Interviewer: The target is a Rieske 2Fe-2S family protein from Pseudomonadota: MAFEDVCKQSLLGEGELVPLTVGKKEIVILWPDGGEPKAYDARCPHEGVSLGRGDFNGRILYCIAHGWVFDGRSGRCLQPTGWCMQEYPMRIENGMVQVDVSGA

The starting antibody Fv, numbered sequentially along each chain, is: VH: QVQLVQSGAEVKKPGASVKVSCKASGYDDNKYYIHWVRQAPGQGLEWMGETLMLSPIITYNEKFKGKATMTRDTSTSTAYMELSSLRSEDTAVYYCTIERLNHNRLKYWGQGTLVTVSS VL: DIVMTQTPLSLSVTPGQPASISCRSSQSLVSPYGINRLEWYLQKPGQSPKLLIYKASNRASGVPDRFSGSGSGTDFTLKISRVEAEDVGVYYCFQTYGESFTFGQGTKLEIK

Modelled complex:
């Protein structure tokens, strides 16, 4: 377990996707409408295309290139089924967002 | 109001390097990309790459890998593009332009920096 | 790379007449929930490019309503309902769907 600072809490917005790095790892923080912000690996499970440039509408995240559809609240792929975005532990400490990518 | 101010025109000899700067003002949270776009004399626009200011995520057009190096200084809200091993075909106007995170459009543009490479 | 092909490459228009510019992509630019990653820019003589249209059909703020964009997937059109002298310049389509972004070759609009 190794939480690292990634950004100020004030930089996160409901309904937004925020691409960030933690060390060498690219991540996205996804804050669905009416839900909680969560940190995910930026690599799409399909072919590793970055989700950082994906289309997020506050509910659904679409991977650019190949159009995989993810549920923003759960991180599960809705089309095709059977896949998930890789979630990382996230916490807020002293106004800083911290993420633990050690389990990657 | 968002503004982008680029460094001034440069005249260089073949083999030299040049570093173009792009200072952004109007956003105070770094939630934006700076893109670089080239326009050779009499030619169209060509996308070179982008740098996210919030975090060191950089994407290059493959054509310019090894030629261009993009960096940023978040403390001054300034993006940089360095061109190495200049050749005459690198003569162009180099624009920076800004994309607010999640907006998917290049709304504001710098004034352009003419780089002339001549022997 | 996604190739963007504009037609015509130039056009000459009498003031007050309509103009239409086509842009065709080598691959579809529409996202799974209907967003087209296609933009239109105008570069007036001696100036930096300026955004006209984003997401294929949305007019940028401050852009006159005589400009409109349409199309989806691979075929896109920019229309100017009534050309004015200030509309002179080069129009570019631009895609942000691929990993690398590309402009069309440009369409020069002149006043006849």

Designer: Every structure and binding effect here is a computer prediction, not a measurement.

Interviewer: The first round is heavy-chain N102W. What happens?

Designer: Computed binding goes down sharply. The asparagine, in CDR-H3, hydrogen-bonds to the backbone of target L17, and with tryptophan the antibody cannot be placed reliably. A small polar side chain probably fits against that backbone where a bulky ring cannot. The starting design remains our reference, the best so far.

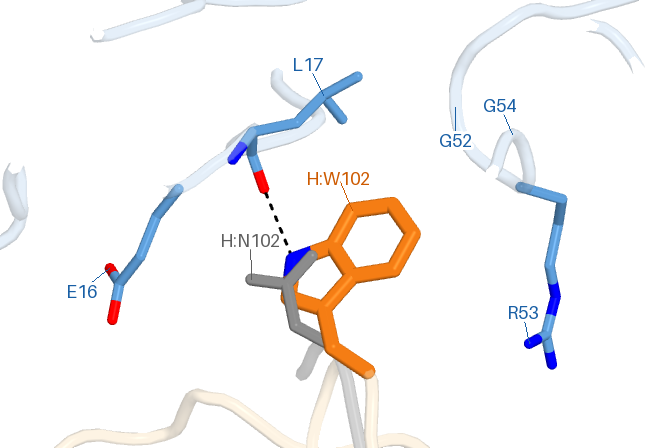
Heavy-chain N102W near target L17 and R53, with the old side chain gray, the new one orange and target residues blue. The close-ups each come from a single predicted structure, whose polar contacts are dashed; the text goes by what most predictions agree on, which may be fewer bonds.

Interviewer: What about heavy-chain I57F, in CDR-H2?

Designer: It sends computed binding far down. The isoleucine nestles against target P19, L20, T21 and E26, while the phenylalanine version has no dependable bound structure. Both are hydrophobic, so I suspect size and shape matter here.

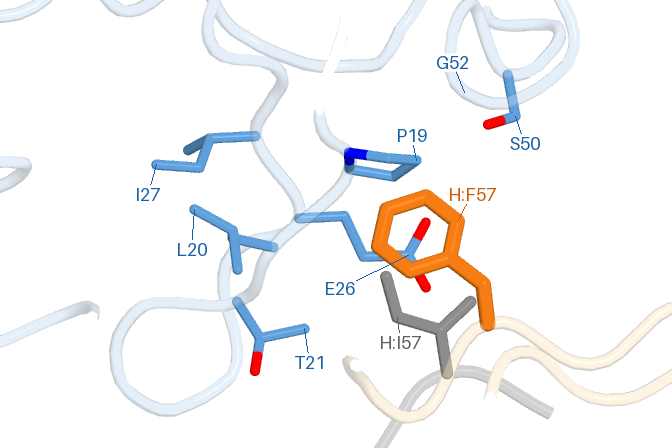
Heavy-chain I57F beside target P19, L20, T21 and E26.

Interviewer: And heavy-chain L52N together with light-chain Y33E?

Designer: Computed binding goes down. In the reference, the CDR-H2 leucine rests on target P19, and the CDR-L1 tyrosine on target N57 and Y62. Polar replacements plausibly weaken that packing, but the new arrangement is uncertain, and I cannot separate their effects.

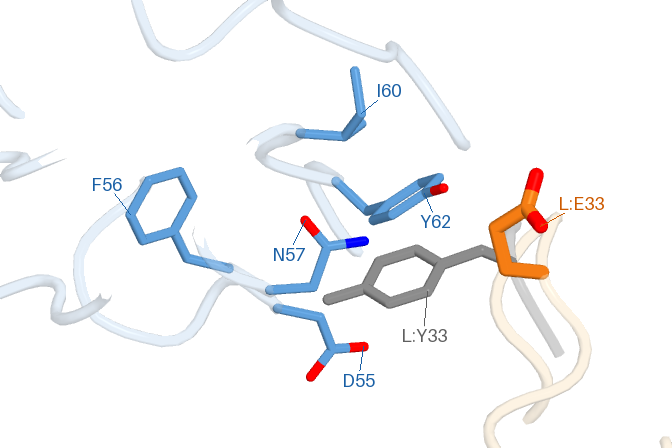
Light-chain Y33E near target N57, I60 and Y62.

Interviewer: The next round combines heavy-chain D29L, K31L and N104H.

Designer: Together they take computed binding down a long way, leaving no trustworthy pose. In CDR-H1, D29 only grazes target L11, but K31 lies against it, bonds to its backbone and forms a salt bridge with target E16. N104, in CDR-H3, brushes target R53 and D55. Leucine cannot make lysine's polar contacts, so K31L is a suspect, though it isn't tested alone.

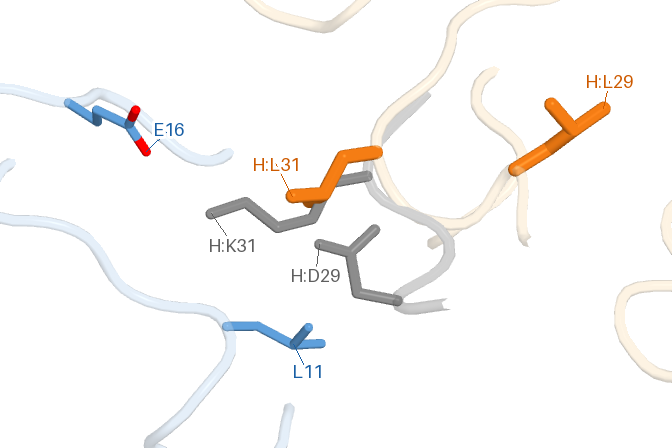
Heavy-chain K31L and D29L with target L11 and E16.

Interviewer: What does light-chain I35P do?

Designer: Computed binding goes up greatly, and this becomes the reference. Either residue at this CDR-L1 position only skims target D55, so direct contact doesn't explain it. Nearby, light-chain Y33 moves from target N57 to I60 and V69, and light-chain R37 no longer holds its positive charge close to target R53. Heavy-chain D29 also takes over from K31 in pressing on target L11. Proline restricts the backbone and may hold the loop in a more suitable shape.

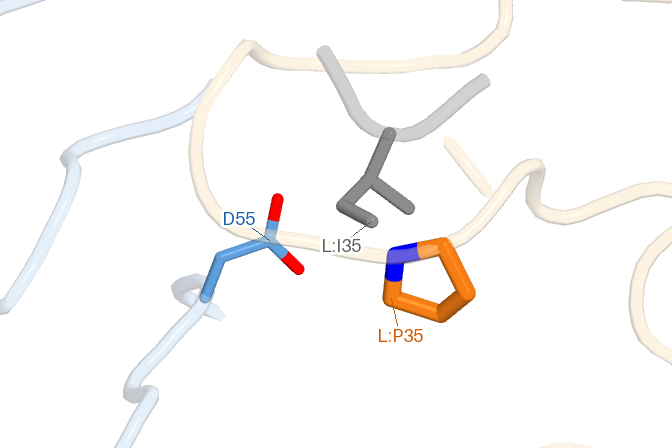
Light-chain I35P next to target D55.

Interviewer: On that reference, how do heavy-chain L54F and light-chain Y97F fare?

Designer: Computed binding stays about level, so neither is kept. In CDR-H2, phenylalanine retains leucine's contacts with target L11 and L20 and adds V18. In CDR-L3, either ring leans on target I64. Touching more hydrophobic surface brings no evident benefit here.

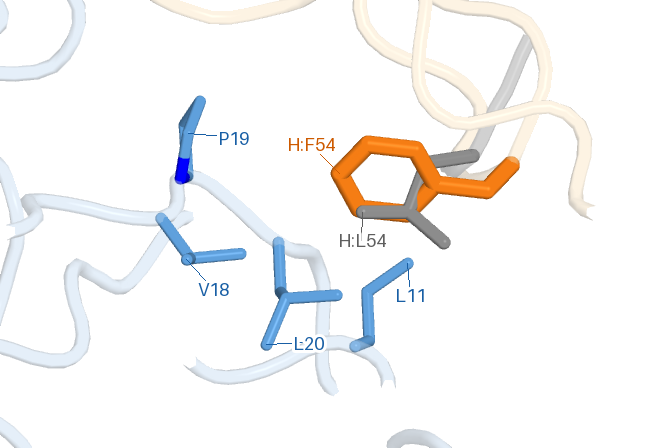
Heavy-chain L54F among target L11, V18, P19 and L20.

Interviewer: How about light-chain G34I with light-chain F101Q?

Designer: That pair brings computed binding down. The CDR-L1 glycine hardly meets target D55, whereas isoleucine reaches target Y62. In CDR-L3, glutamine gives up most of phenylalanine's contact with target R53. Elsewhere, light-chain S31 loses its hydrogen bond to target D55, although heavy-chain N104 gains one. The cost could lie in losing glycine's flexibility or in uncovering the arginine.

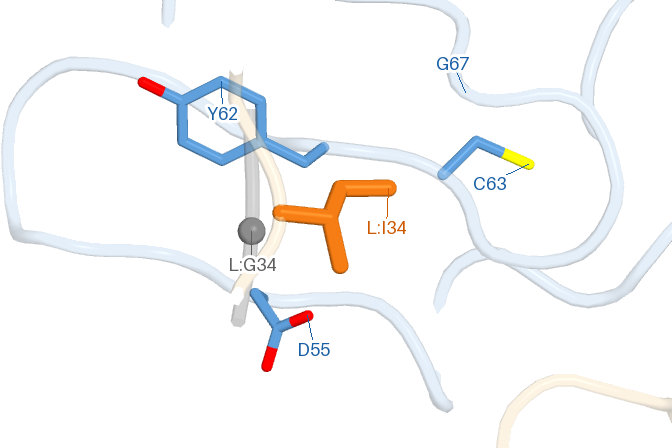
Light-chain G34I near target D55, Y62 and G67, with the old binder laid onto the new pose.

Interviewer: And light-chain Y97F by itself?

Designer: There is no real change in computed binding, and the reference stands. Phenylalanine meets target I64 just as tyrosine does, which suggests the hydroxyl is dispensable.

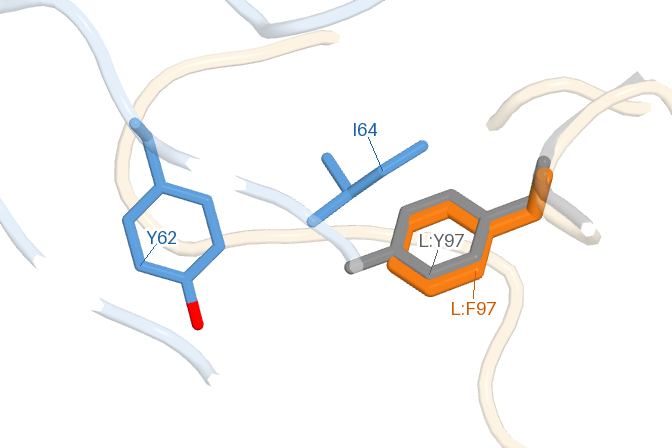
Light-chain Y97F beside target Y62 and I64.

Interviewer: What comes of heavy-chain P56V plus light-chain Y33L?

Designer: Computed binding goes down steeply. The CDR-H2 proline scarcely reaches target T21; valine makes a backbone hydrogen bond to it, but neighboring heavy-chain I57 loses its contact there. The light-chain leucine keeps tyrosine's contacts with target I60 and Y62, though not V69. Losing either proline's rigidity or the aromatic ring might be responsible.

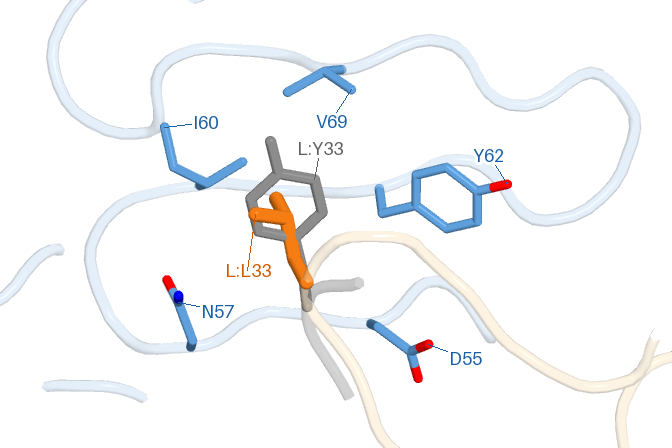
Light-chain Y33L with target I60, Y62 and V69.

Interviewer: Next come heavy-chain N104H, light-chain Y33F and light-chain Y97F.

Designer: Computed binding goes up, and all three replacements enter the reference. Where asparagine merely brushes target R53, histidine lies against target D55 and hydrogen-bonds to both D55 and the G54 backbone. Light-chain F97 keeps target I64 and adds A65, including a bond between their backbones. Light-chain F33 actually withdraws from target I60 and V69 and only skims Y62. Since Y97F alone is neutral, the histidine is an appealing explanation, but the gain belongs to the combination.

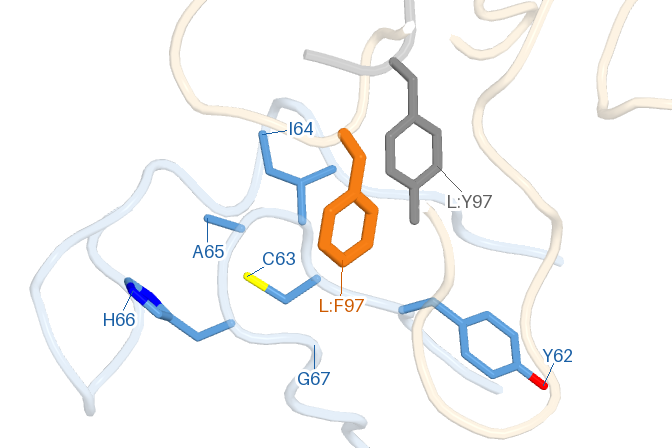
Light-chain Y97F alongside target I64, A65 and H66.

Interviewer: What happens with heavy-chain E50F and L54F, both in CDR-H2?

Designer: Up goes computed binding, and both are carried forward. Position 50 gives up its salt bridge to target R53 but still lies against it, as an aromatic face can against arginine's flat end. Heavy-chain E99 still supplies a countercharge. F54 extends leucine's contacts with target L11 and L20 to V18 and P19. Hydrogen bonds from heavy-chain S55 and H104 to the side chains of target T21 and D55 disappear, so better packing may outweigh them. L54F shows no gain in its earlier pairing, so I cannot credit it alone.

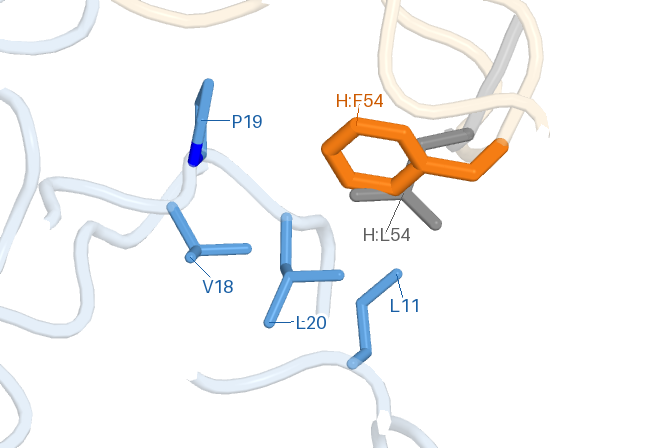
Heavy-chain L54F against target L11, V18, P19 and L20.

Interviewer: And heavy-chain L101Q with light-chain G34D and G98D?

Designer: Computed binding goes far down. The CDR-H3 glutamine keeps leucine's contact with target P19 and adds a bond to the L17 backbone. However, heavy-chain F54 leaves target L20, and heavy-chain Y33 and S55 lose hydrogen bonds to target R53 and T21. Light-chain position 34 still only grazes target Y62, and position 98 loses its faint touch on target I64. The aspartates may be costly because they add charge without finding partners.

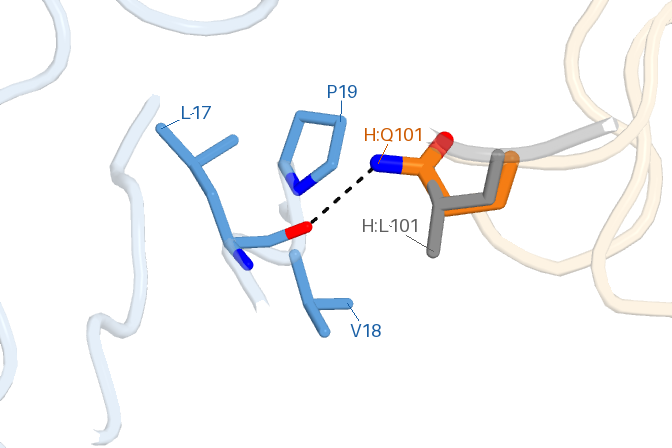
Heavy-chain L101Q near target L17, V18 and P19.

Interviewer: What does heavy-chain F54Y give?

Designer: Essentially the same computed binding, so phenylalanine stays. Tyrosine covers the same target residues, L11, V18, P19 and L20, and adds a hydrogen bond to the P19 backbone. That bond may only repay the cost of taking the hydroxyl out of water.

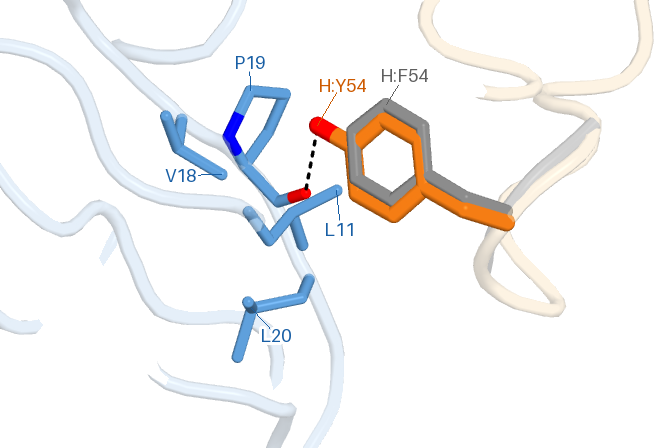
Heavy-chain F54Y among target L11, V18, P19 and L20.

Interviewer: And light-chain S31P, in CDR-L1?

Designer: Computed binding holds roughly steady, and the reference keeps serine. Proline preserves the contacts with target Y62 and G67 but drops the hydrogen bond to the C63 backbone. Either that bond matters little or a stiffer loop compensates.

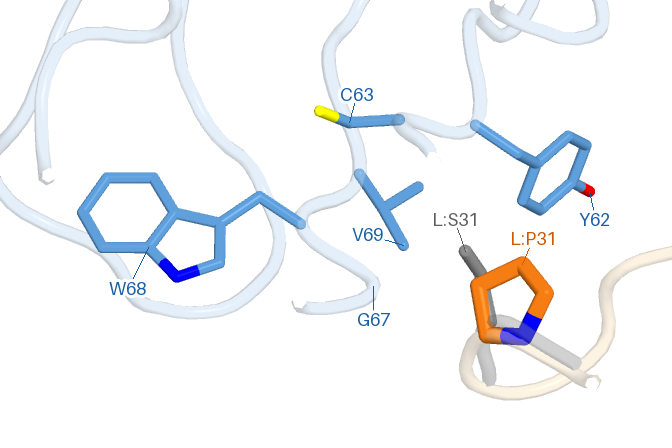
Light-chain S31P beside target Y62, C63 and G67.

Interviewer: How does heavy-chain F50W do with light-chain G34I?

Designer: This round moves computed binding down. Tryptophan rests on target R53 as phenylalanine does, and isoleucine reaches target I64 and G67 where glycine only brushes Y62. Despite other gains, heavy-chain Y33 and S55 lose their hydrogen bonds to target R53 and T21. Every round replacing that glycine fares worse, hinting that the loop needs it, although other replacements always come along.

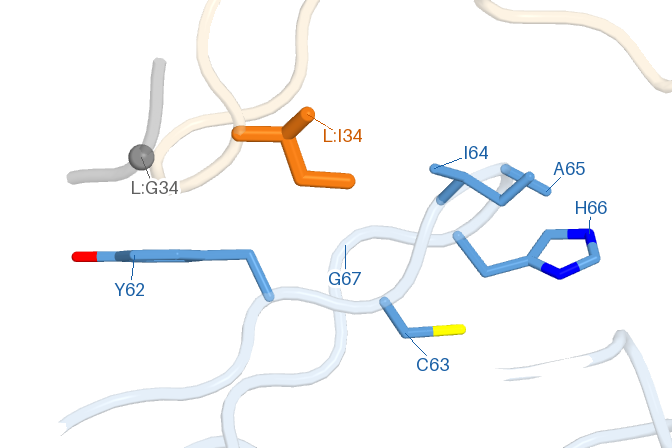
Light-chain G34I near target Y62, I64 and G67.

Interviewer: Which design comes out best overall?

Designer: The one with heavy-chain E50F, L54F and N104H and light-chain Y33F, I35P and Y97F. Its computed binding is far above the start, and its interface is predicted with confidence. Its sequence is: VH: QVQLVQSGAEVKKPGASVKVSCKASGYDDNKYYIHWVRQAPGQGLEWMGFTLMFSPIITYNEKFKGKATMTRDTSTSTAYMELSSLRSEDTAVYYCTIERLNHHRLKYWGQGTLVTVSS VL: DIVMTQTPLSLSVTPGQPASISCRSSQSLVSPFGPNRLEWYLQKPGQSPKLLIYKASNRASGVPDRFSGSGSGTDFTLKISRVEAEDVGVYYCFQTFGESFTFGQGTKLEIK

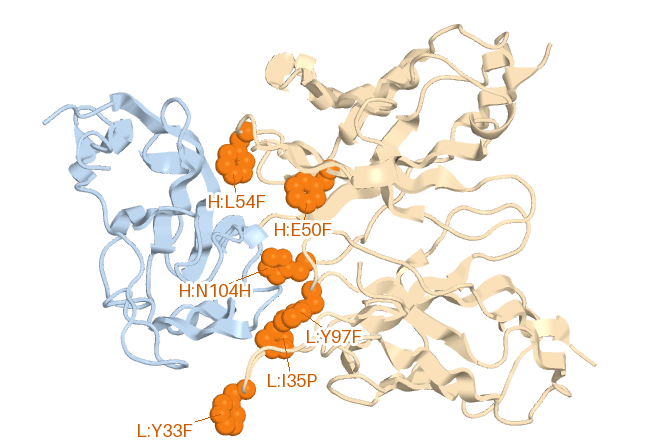
The whole final complex, with the target pale blue, the binder pale orange and side chains that differ from the start as orange spheres.

Interviewer: So what does this target want from a binder?

Designer: The predictions favor hydrophobic cover over target L11 and V18 through L20: heavy-chain L52, I57 and L101, with phenylalanine or tyrosine at 54. Around that patch, heavy-chain K31 pairs with target E16, while the small polar S55 and N102 bond to the target's backbone. Target R53 is best served by aromatic heavy-chain Y33 and F50 plus acidic E99, and target D55 by heavy-chain H104 and light-chain R37.

On the light chain, the predictions favor proline at 35, the clearest single gain, and probably glycine at 34 and an aromatic residue at 33. Serine or proline at 31 suits target Y62 and G67, and a ring at 97 suits target I64 and A65.

They argue against bulky rings at heavy-chain 57 and 102 and, less certainly, against removing heavy-chain K31 or P56 or adding acidic residues to the light-chain loops. An extra hydrogen bond or contact does not by itself mean that computed binding goes up.